Side-chain edits in a minibinder against a Rhodobacterales twin-arginine translocation pathway signal protein

The target was a Rhodobacterales protein annotated as a twin-arginine translocation pathway signal, or possibly one domain of it, with this sequence: MPKDRVCATDTALPVTRRAALTGAAALAASLPPASSVMAGASEDPILPLYREWVQARKDWYALADLPGNEDWDSPETIEAQDREDRAFWALCDLTPCSMEGVAALAHVLWVLDGPSVVPTHPEYADQCAWPENRLLAAIWRAGSGQTGLPGAA

The starting design was an 88-residue minibinder: RESETFFDRVSSLYRAYAAARAGRDADADDDDAIPAYSEFDKLEAFELFRKVVRHNRPDGDAPPPTTRELRDDFLDFLDFLEAVAARR

A model of the two together, with the target as the first chain:
């Protein structure tokens, strides 16, 4: 059984309900659904978490330069940092089931382990040319349909 | 040191800071990387710090830090660098 929403809903492996499931020679009779039988009914669970991760980072980075927030510890900053962390760790437990979900994870990984300097740094172009970063950018382009490189979120 | 990147130089400073944080003698050389790093926009410096920490964590010692823990550690790292620079 494709996990059903083989979309990245959980890391729990199939059989749940399976146990639901559940096995004899009889399975074939009800034919594996087009394996993403519910794909049209629900969005890839990666995507709402990815959007939250992006938004949480935007939220607290926008607060970081405000007067009085030099330690990045205002309640609004802390709340956004907590949202970033919750979204990040939830993403780590999921498997994408859409090209957009693949691109989302590639972007997250680019921010974590991509080039280790900012785009304005003289070493940035050289680091983008490293084989691992070229492969990751290619995965992101294929999944997102975009050209160029992932952004720093 | 001929192929040492800026990332490698900041990593060396971080390892000295981590030793000092653990109560050990810290032996950070005065390093030209401190002025260059200090000129970064603070958020850009934090993003470099996050990568430095990820690539320099002792294996198996602790779970990965939260963003709030990284923030606190980053601010302490900046204080450490200022102290090192003041010894020149």
């Amino acid at each position: 059984m494709p996990k059903d929403r083989v979309c990245a809903t959980d890391t729990a492996l199939p059989v749940t309900r399976r146990a639901a499931l559940t096995g004899a020679a009889a399975l074939a009779a009800s034919l594996p659904p087009a394996s993403s039988v519910m794909a049209g009914a629900s969005e890839d669970p990666i995507l709402p978490l990815y959007r939250e991760w992006v938004q949480a980072r935007k939220d607290w980075y926008a607060l970081a330069d405000l007067p009085g927030n030099e330690d990045w510890d205002s309640p609004e900053t802390i709340e956004a940092q907590d949202r970033e962390d919750r979204a990040f760790w939830a993403l780590c437990d999921l498997t994408p089931c859409s090209m957009e979900g693949v691109a989302a994870l590639a972007h997250v990984l680019w921010v974590l382990d991509g080039p280790s300097v900012v785009p304005t740094h003289p070493e940035y172009a050289d680091q983008c040319a490293w084989p691992e970063n070229r492969l990751l950018a290619a995965i992101w382009r294929a999944g997102s349909g975009q050209t160029g490189l992932p952004g720093a979120a | 040191r001929e192929s040492e990147t800026f990332f490698d130089r900041v990593s060396s400073l971080y390892r000295a800071y981590a030793a000092a944080r653990a109560g050990r003698d810290a032996d950070a050389d005065d390093d030209d990387a401190i002025p260059a790093y200090s000129e970064f926009d603070k958020l850009e410096a934090f993003e470099l710090f996050r990568k430095v920490v990820r690539h320099n964590r002792p294996d198996g010692d602790a779970p990965p830090p939260t963003t709030r823990e990284l923030r606190d550690d980053f601010l302490d790292f900046l204080d450490f660098l200022e102290a090192v620079a003041a010894r020149r």

Every structure and binding outcome described here was predicted by computation, and none was measured.

The site on the target combined an aromatic patch (Trp60, Tyr61 and Trp72), an acidic helical face (Asp82, Glu84 and Asp85) and a stretch from Val111 to Glu123 that was mostly loop. The binder's third helix spanned the patch and that stretch, its fourth helix lay along Trp72 and the acidic face, and its first helix met the loop. Each step was compared with the reference, meaning the best design up to that point.

Step 1 put glutamine in place of Arg68 and leucine in place of Arg71, both in the binder's fourth helix. The predicted verdict was a greatly impaired binder. Arg68 had formed a salt bridge with target Asp82 and rested against Ile78 and Gln81, while Arg71 had hydrogen-bonded to target Gln81 and the Trp72 backbone. The variant could not be placed reliably, so its contacts were unknown. Removing two positive charges beside an acidic surface was a plausible cause.

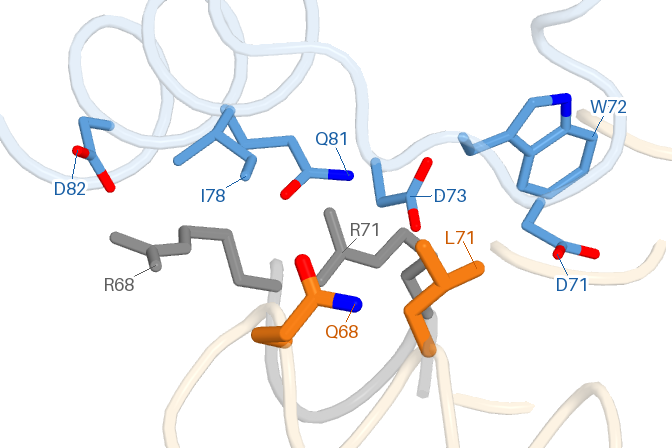
Glutamine in place of Arg68 and leucine in place of Arg71 near target Trp72, Gln81 and Asp82, with old side chains gray, new ones orange and target residues blue. Throughout, dashed lines are the polar contacts of just the one model drawn; some don't hold up in repeat predictions, and the text doesn't count them.

Step 2 returned to the starting design and put tyrosine in place of Phe7, lysine in place of Thr66 and tyrosine in place of Arg68. Affinity was estimated to be far lower than that of the reference. Position 7 still lay against target Ser116, and position 66 still only grazed Asp85. Tyr68, however, lost the salt bridge to target Asp82 and scarcely reached Gln81, which suggested that a neutral ring served poorly there.

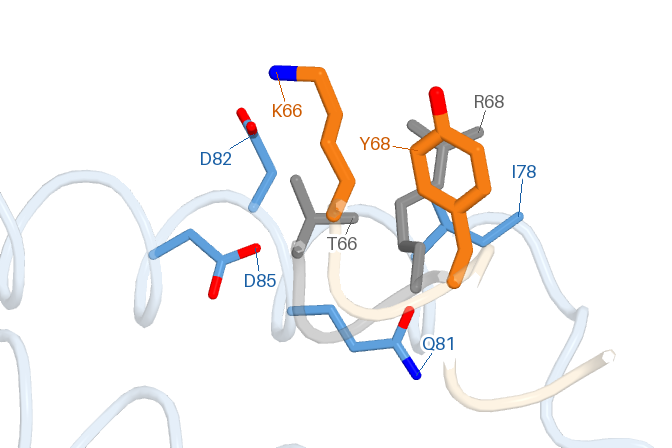
Tyrosine in place of Arg68 and lysine in place of Thr66, near target Ile78, Gln81, Asp82 and Asp85.

Step 3 put phenylalanine in place of Leu43 and aspartate in place of Glu47, in the third helix. On this prediction, the pair would make binding weaker. Phe43 kept target Tyr61 but exchanged Ala64 and Trp72 for Arg57 and Trp60. The shorter Asp47 retained the salt bridge to target Arg57 while losing its hydrogen bond and packing with Tyr61. The binder shifted on the target, perhaps to accommodate the ring.

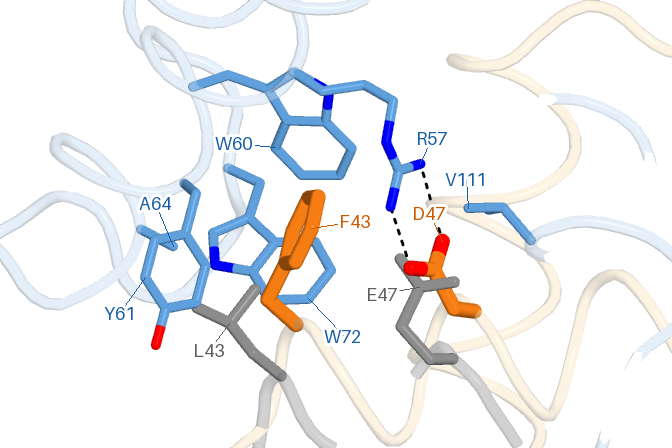
Phenylalanine in place of Leu43 and aspartate in place of Glu47, near target Arg57, Trp60 and Tyr61.

Step 4 put arginine in place of Asp41, proline in place of Leu43 and aspartate in place of Glu44, around the start of the third helix. In the model, these edits favored binding. Asp41 had sat near the like charge of target Asp65, whereas Arg41 packed against it, formed a salt bridge with it and hydrogen-bonded to the Tyr61 backbone. Pro43, a residue well tolerated in the first turn of a helix, fitted against target Trp60, Tyr61 and Ala64. Both its backbone and binder Asp44 hydrogen-bonded to Tyr61. Turning repulsion into attraction probably helped, although no edit was isolated. All three were carried forward in the new reference.

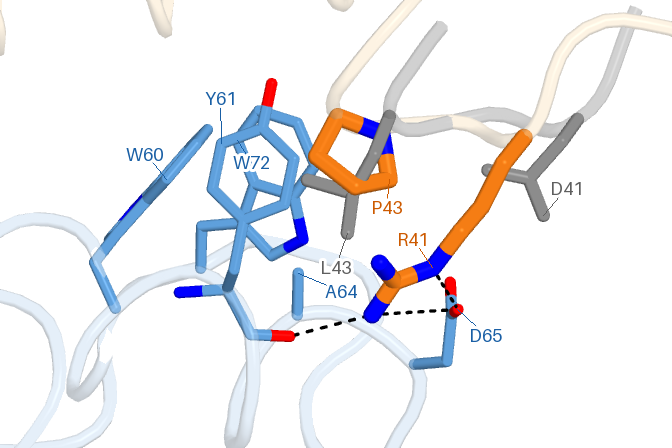
Proline in place of Leu43 and arginine in place of Asp41, near target Trp60, Tyr61, Ala64 and Asp65.

Step 5 put tyrosine in place of Phe7, tryptophan in place of Phe46 and tyrosine in place of Lys51. Predicted binding was sharply down. Positions 7 and 46 kept their partners. Lys51, in the third helix, had hydrogen-bonded to the target backbone at Val111 and Pro115, whereas Tyr51 bonded at Gly114. A lysine amine can serve several carbonyls at once and may have suited this loop better, though the larger aromatics could also have contributed.

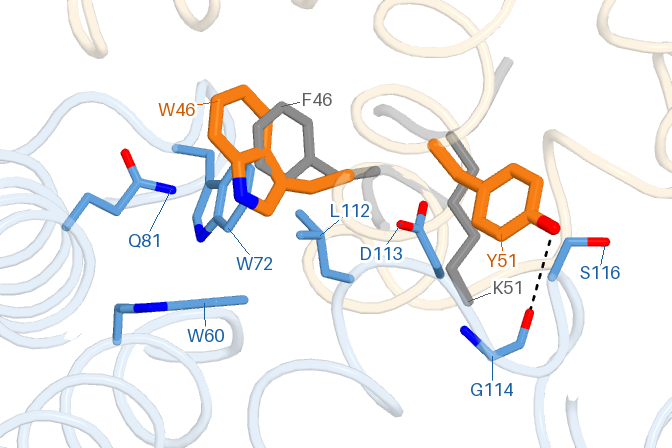
Tyrosine in place of Lys51 and tryptophan in place of Phe46, near target Trp60, Trp72, Gly114 and Ser116.

Step 6 put alanine in place of Phe40, lysine in place of Arg41 and alanine in place of His55. The change decreased computed affinity. The alanines gave up the packing of Phe40 on target His121 and the hydrogen bond from His55 to target Asp113. Lys41 kept a positive charge but only brushed target Asp65, so in this variant charge alone did not reproduce the arginine's contacts.

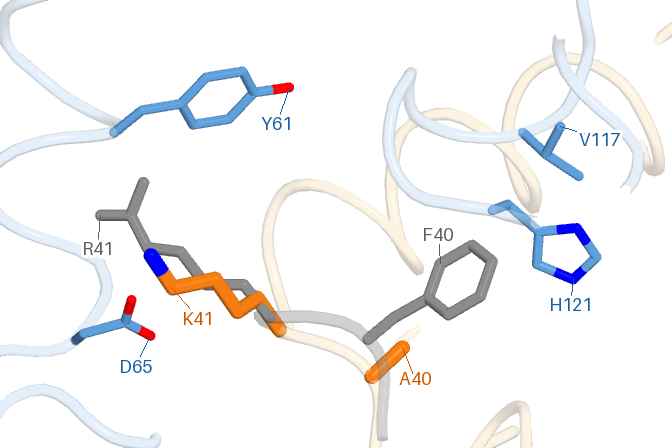
Lysine in place of Arg41 and alanine in place of Phe40, near target Tyr61, Asp65 and His121.

Step 7 put tyrosine in place of Arg1, tryptophan in place of Arg71 and glutamine in place of Phe74. The prediction was for an impaired binder. Position 1 had no stable contact in either form. Trp71 stayed against target Trp72 and moved its hydrogen bond to the Asp71 backbone, but Gln74 lost the packing that phenylalanine had made with Trp72. That loss, along with the broken salt bridge from binder Arg68 to target Asp82, may have explained the decline.

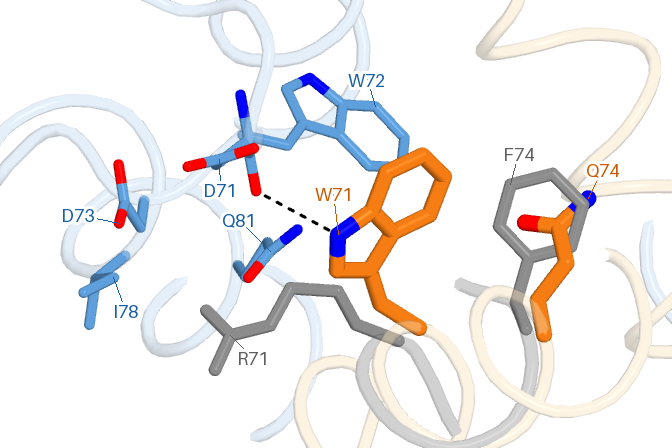
Tryptophan in place of Arg71 and glutamine in place of Phe74, near target Asp71 and Trp72.

Step 8 put leucine in place of Thr5, asparagine in place of Phe6 and phenylalanine in place of Leu48. Estimated affinity fell below that of the reference. In the first helix, Phe6 had lain against target His121 and bonded through its backbone to Glu123, while Asn6 retained only a faint contact with Glu123. Leu5 remained peripheral, and Phe48 added target Val117 to its contact with Ser116. Losing the ring at position 6 seemed the likeliest cost.

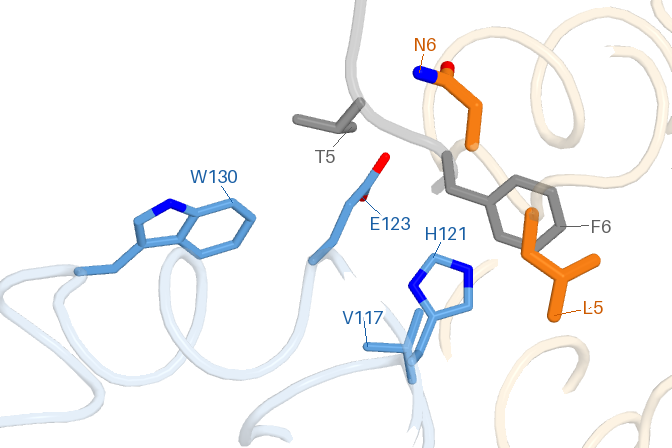
Asparagine in place of Phe6 and leucine in place of Thr5, near target His121, Glu123 and Trp130.

Step 9 put leucine in place of Phe6, phenylalanine in place of Pro43 and leucine in place of Phe46. As modelled, these edits would make binding much weaker. Both leucines kept the partners of the rings they replaced. Phe43 again reached target Arg57 rather than Ala64, and the backbone hydrogen bond to Tyr61 disappeared. Together with step 3, this suggested that phenylalanine was too bulky here, although Leu46 may also have covered target Trp60 and Trp72 less fully.

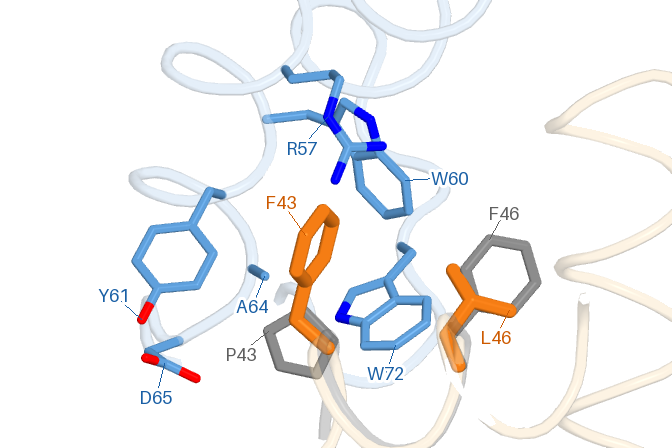
Phenylalanine in place of Pro43 and leucine in place of Phe46, near target Arg57, Trp60, Tyr61 and Trp72.

Step 10 put tyrosine in place of each of Arg41, Arg50 and Arg54. The combination was predicted to disfavor binding. Tyr50 removed a positive charge near target Arg57 and settled against Leu112. However, Tyr41 offered target Asp65 a hydrogen bond instead of a salt bridge, and Tyr54 lost both target Leu112 and the salt bridge to Asp113. The lost charge pairing apparently outweighed any relief at position 50.

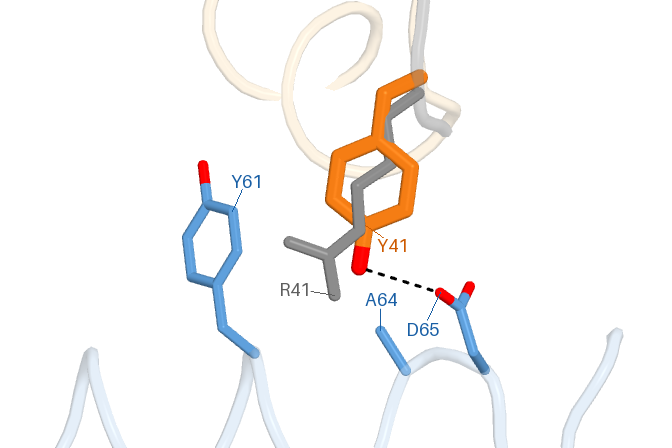
Tyrosine in place of Arg41, near target Tyr61, Ala64 and Asp65.

Step 11 put tyrosine in place of Arg1 and asparagine in place of Lys51. Computed binding dropped steeply. Position 1 again made no lasting contact. Asn51 bonded to the target backbone at Leu112 but gave up the bonds to Val111 and Pro115 and the packing on Leu112 and Ser116. As in step 5, the result was consistent with a need for lysine's reach and charge.

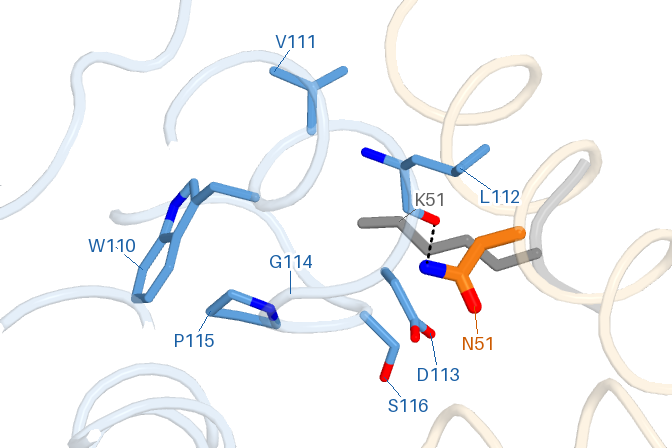
Asparagine in place of Lys51, near target Val111, Leu112, Pro115 and Ser116.

Step 12 put methionine in place of Phe7, methionine in place of Asp44 and glutamate in place of Arg68. The change greatly decreased expected affinity. Previously these residues had engaged target Ser116, Tyr61 and Asp82, respectively, but no dependable binding arrangement emerged for the variant. In the old arrangement Glu68 would have faced the like charge of target Asp82, making repulsion one possible explanation.

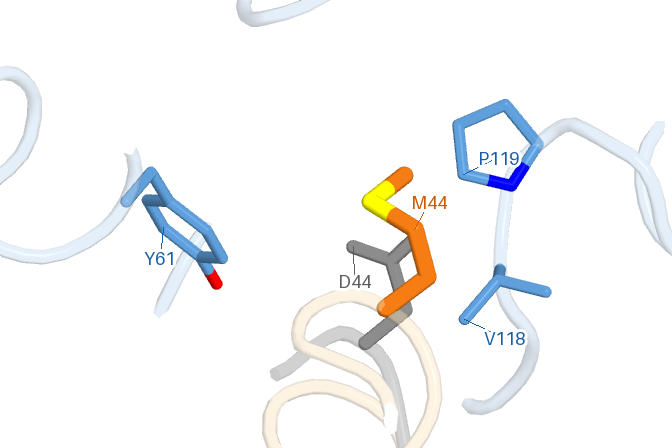
Methionine in place of Asp44, with target Tyr61, Val118 and Pro119.

Step 13 put arginine in place of Lys42 and lysine in place of Phe74. The computed verdict was a severely impaired binder. Lys42 had bonded to the target's Glu70 backbone and lain along Trp72, whereas Arg42 bonded to Thr120, in a different target loop. Its binder neighbors also let go, Phe40 losing target His121 and Arg41 its bond to Tyr61. Lys74 still touched target Trp72. An edit that preserved charge may thus have unsettled a whole segment, though the two edits were not separated.

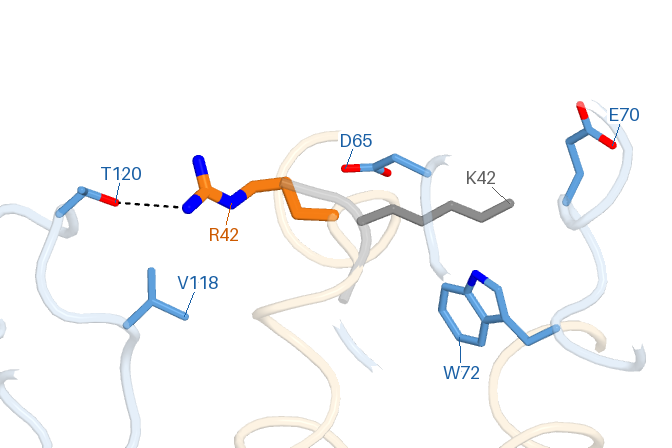
Arginine in place of Lys42, near target Glu70, Trp72 and Thr120.

Step 14 put tyrosine in place of Arg54 and lysine in place of Leu75. Affinity was estimated to be lower than that of the reference, which was still the step 4 design. Tyr54 lay against target Leu112 and Asp113 but could not form the salt bridge, and binder Lys51 lost its bond to target Val111. Lys75 kept the contact with target Asp71. As in step 10, the missing charge at position 54 was a likely contributor.

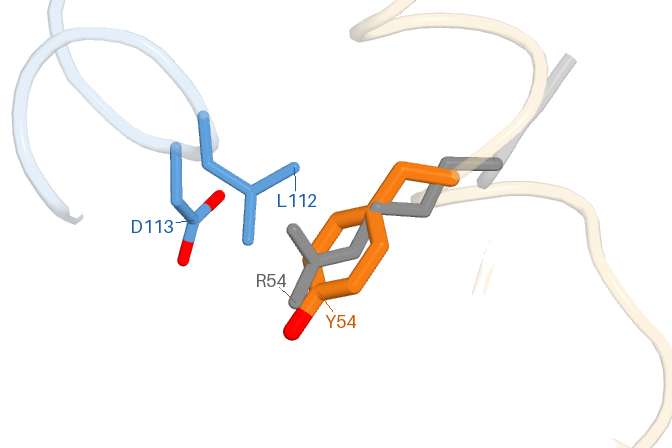
Tyrosine in place of Arg54, near target Leu112 and Asp113.

Step 15 put valine in place of Thr5 and lysine in place of Arg50. On this prediction, the pair would make binding stronger. Thr5 had hardly touched the target, whereas Val5 bonded through its backbone to target Glu123. Nearby, binder Ser3 gained packing on target Asp126 and hydrogen bonds to Gln127 and Trp130. Lys50 remained close to the like charge of target Arg57, so a better-seated amino terminus was the more visible explanation. Both edits entered the reference, despite the loss of hydrogen bonds from binder Pro43 and Lys51 to target Tyr61 and Val111.

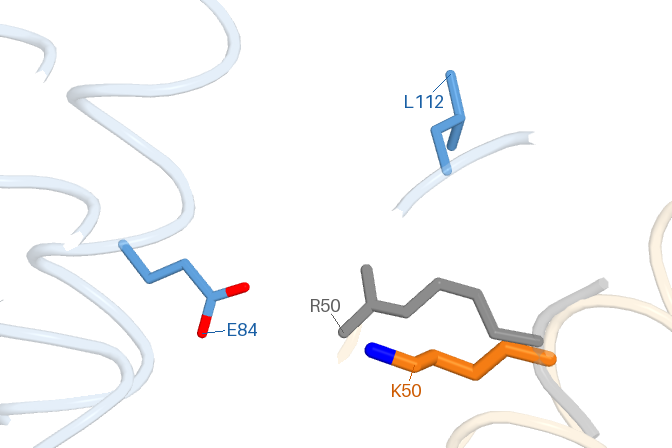
Lysine in place of Arg50, near target Glu84 and Leu112.

Step 16 put proline in place of the binder's Arg57, in a loop, and leucine in place of Thr67, in the fourth helix. These edits favored binding in the model. Thr67 had touched target Gln81 and hydrogen-bonded to Asp85. Leu67 spread across Gln81, Glu84 and Asp85, probably covering their side-chain carbons, and bonded to Asp85 through its backbone. Binder Glu47 and His55 regained hydrogen bonds to target Tyr61 and Asp113. Position 57 made no consistent contact before or after, but proline may have stiffened the loop. Both edits were kept.

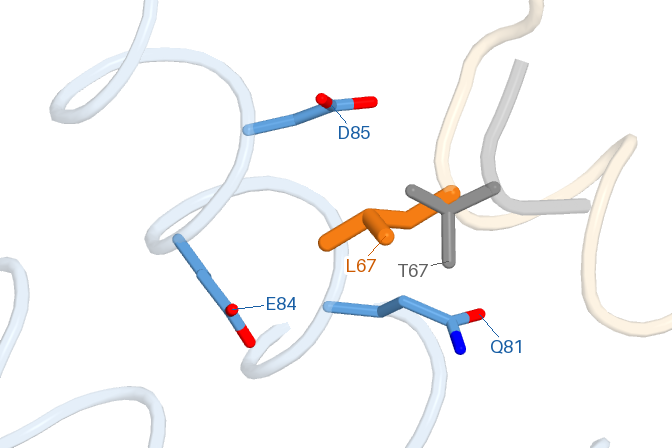
Leucine in place of Thr67, near target Gln81, Glu84 and Asp85.

The best design overall combined the edits of steps 4, 15 and 16: Val5, Arg41, Pro43, Asp44, Lys50, Pro57 and Leu67. It was predicted to bind far better than the starting design, and its interface was modelled with confidence. Its sequence was: RESEVFFDRVSSLYRAYAAARAGRDADADDDDAIPAYSEFRKPDAFELFKKVVRHNPPDGDAPPPTLRELRDDFLDFLDFLEAVAARR

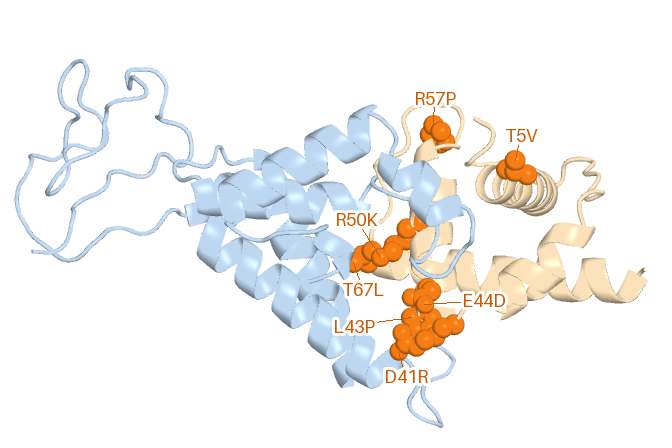
The whole final complex, with the target pale blue, the binder pale orange and side chains that differ from the start as orange spheres.

Because edits were always made in groups, the preferences at single positions remained inferences. The predictions favored long, positive binder side chains facing the target's acids and backbone carbonyls: Arg41 at Asp65, Arg54 at Asp113, Arg68 at Asp82, Lys42 at Glu70 and Lys51 at Pro115. On the target's aromatic patch they favored the binder's compact Pro43, the rings of Phe46 and Phe74, and Arg71, with Glu47 linking target Arg57 and Tyr61. At the edges they favored binder Phe6 and Phe40 against target His121, Phe7 against Ser116, Val5 beside Glu123 and Leu67 on the acidic helix. They disfavored variants that neutralized or reversed the interface arginines, replaced Lys51 or Phe7, put phenylalanine at position 43 or removed the contacting rings. Even exchanges between lysine and arginine at positions 41 and 42 accompanied weaker predicted binding, suggesting that this target called for side-chain shape as well as charge.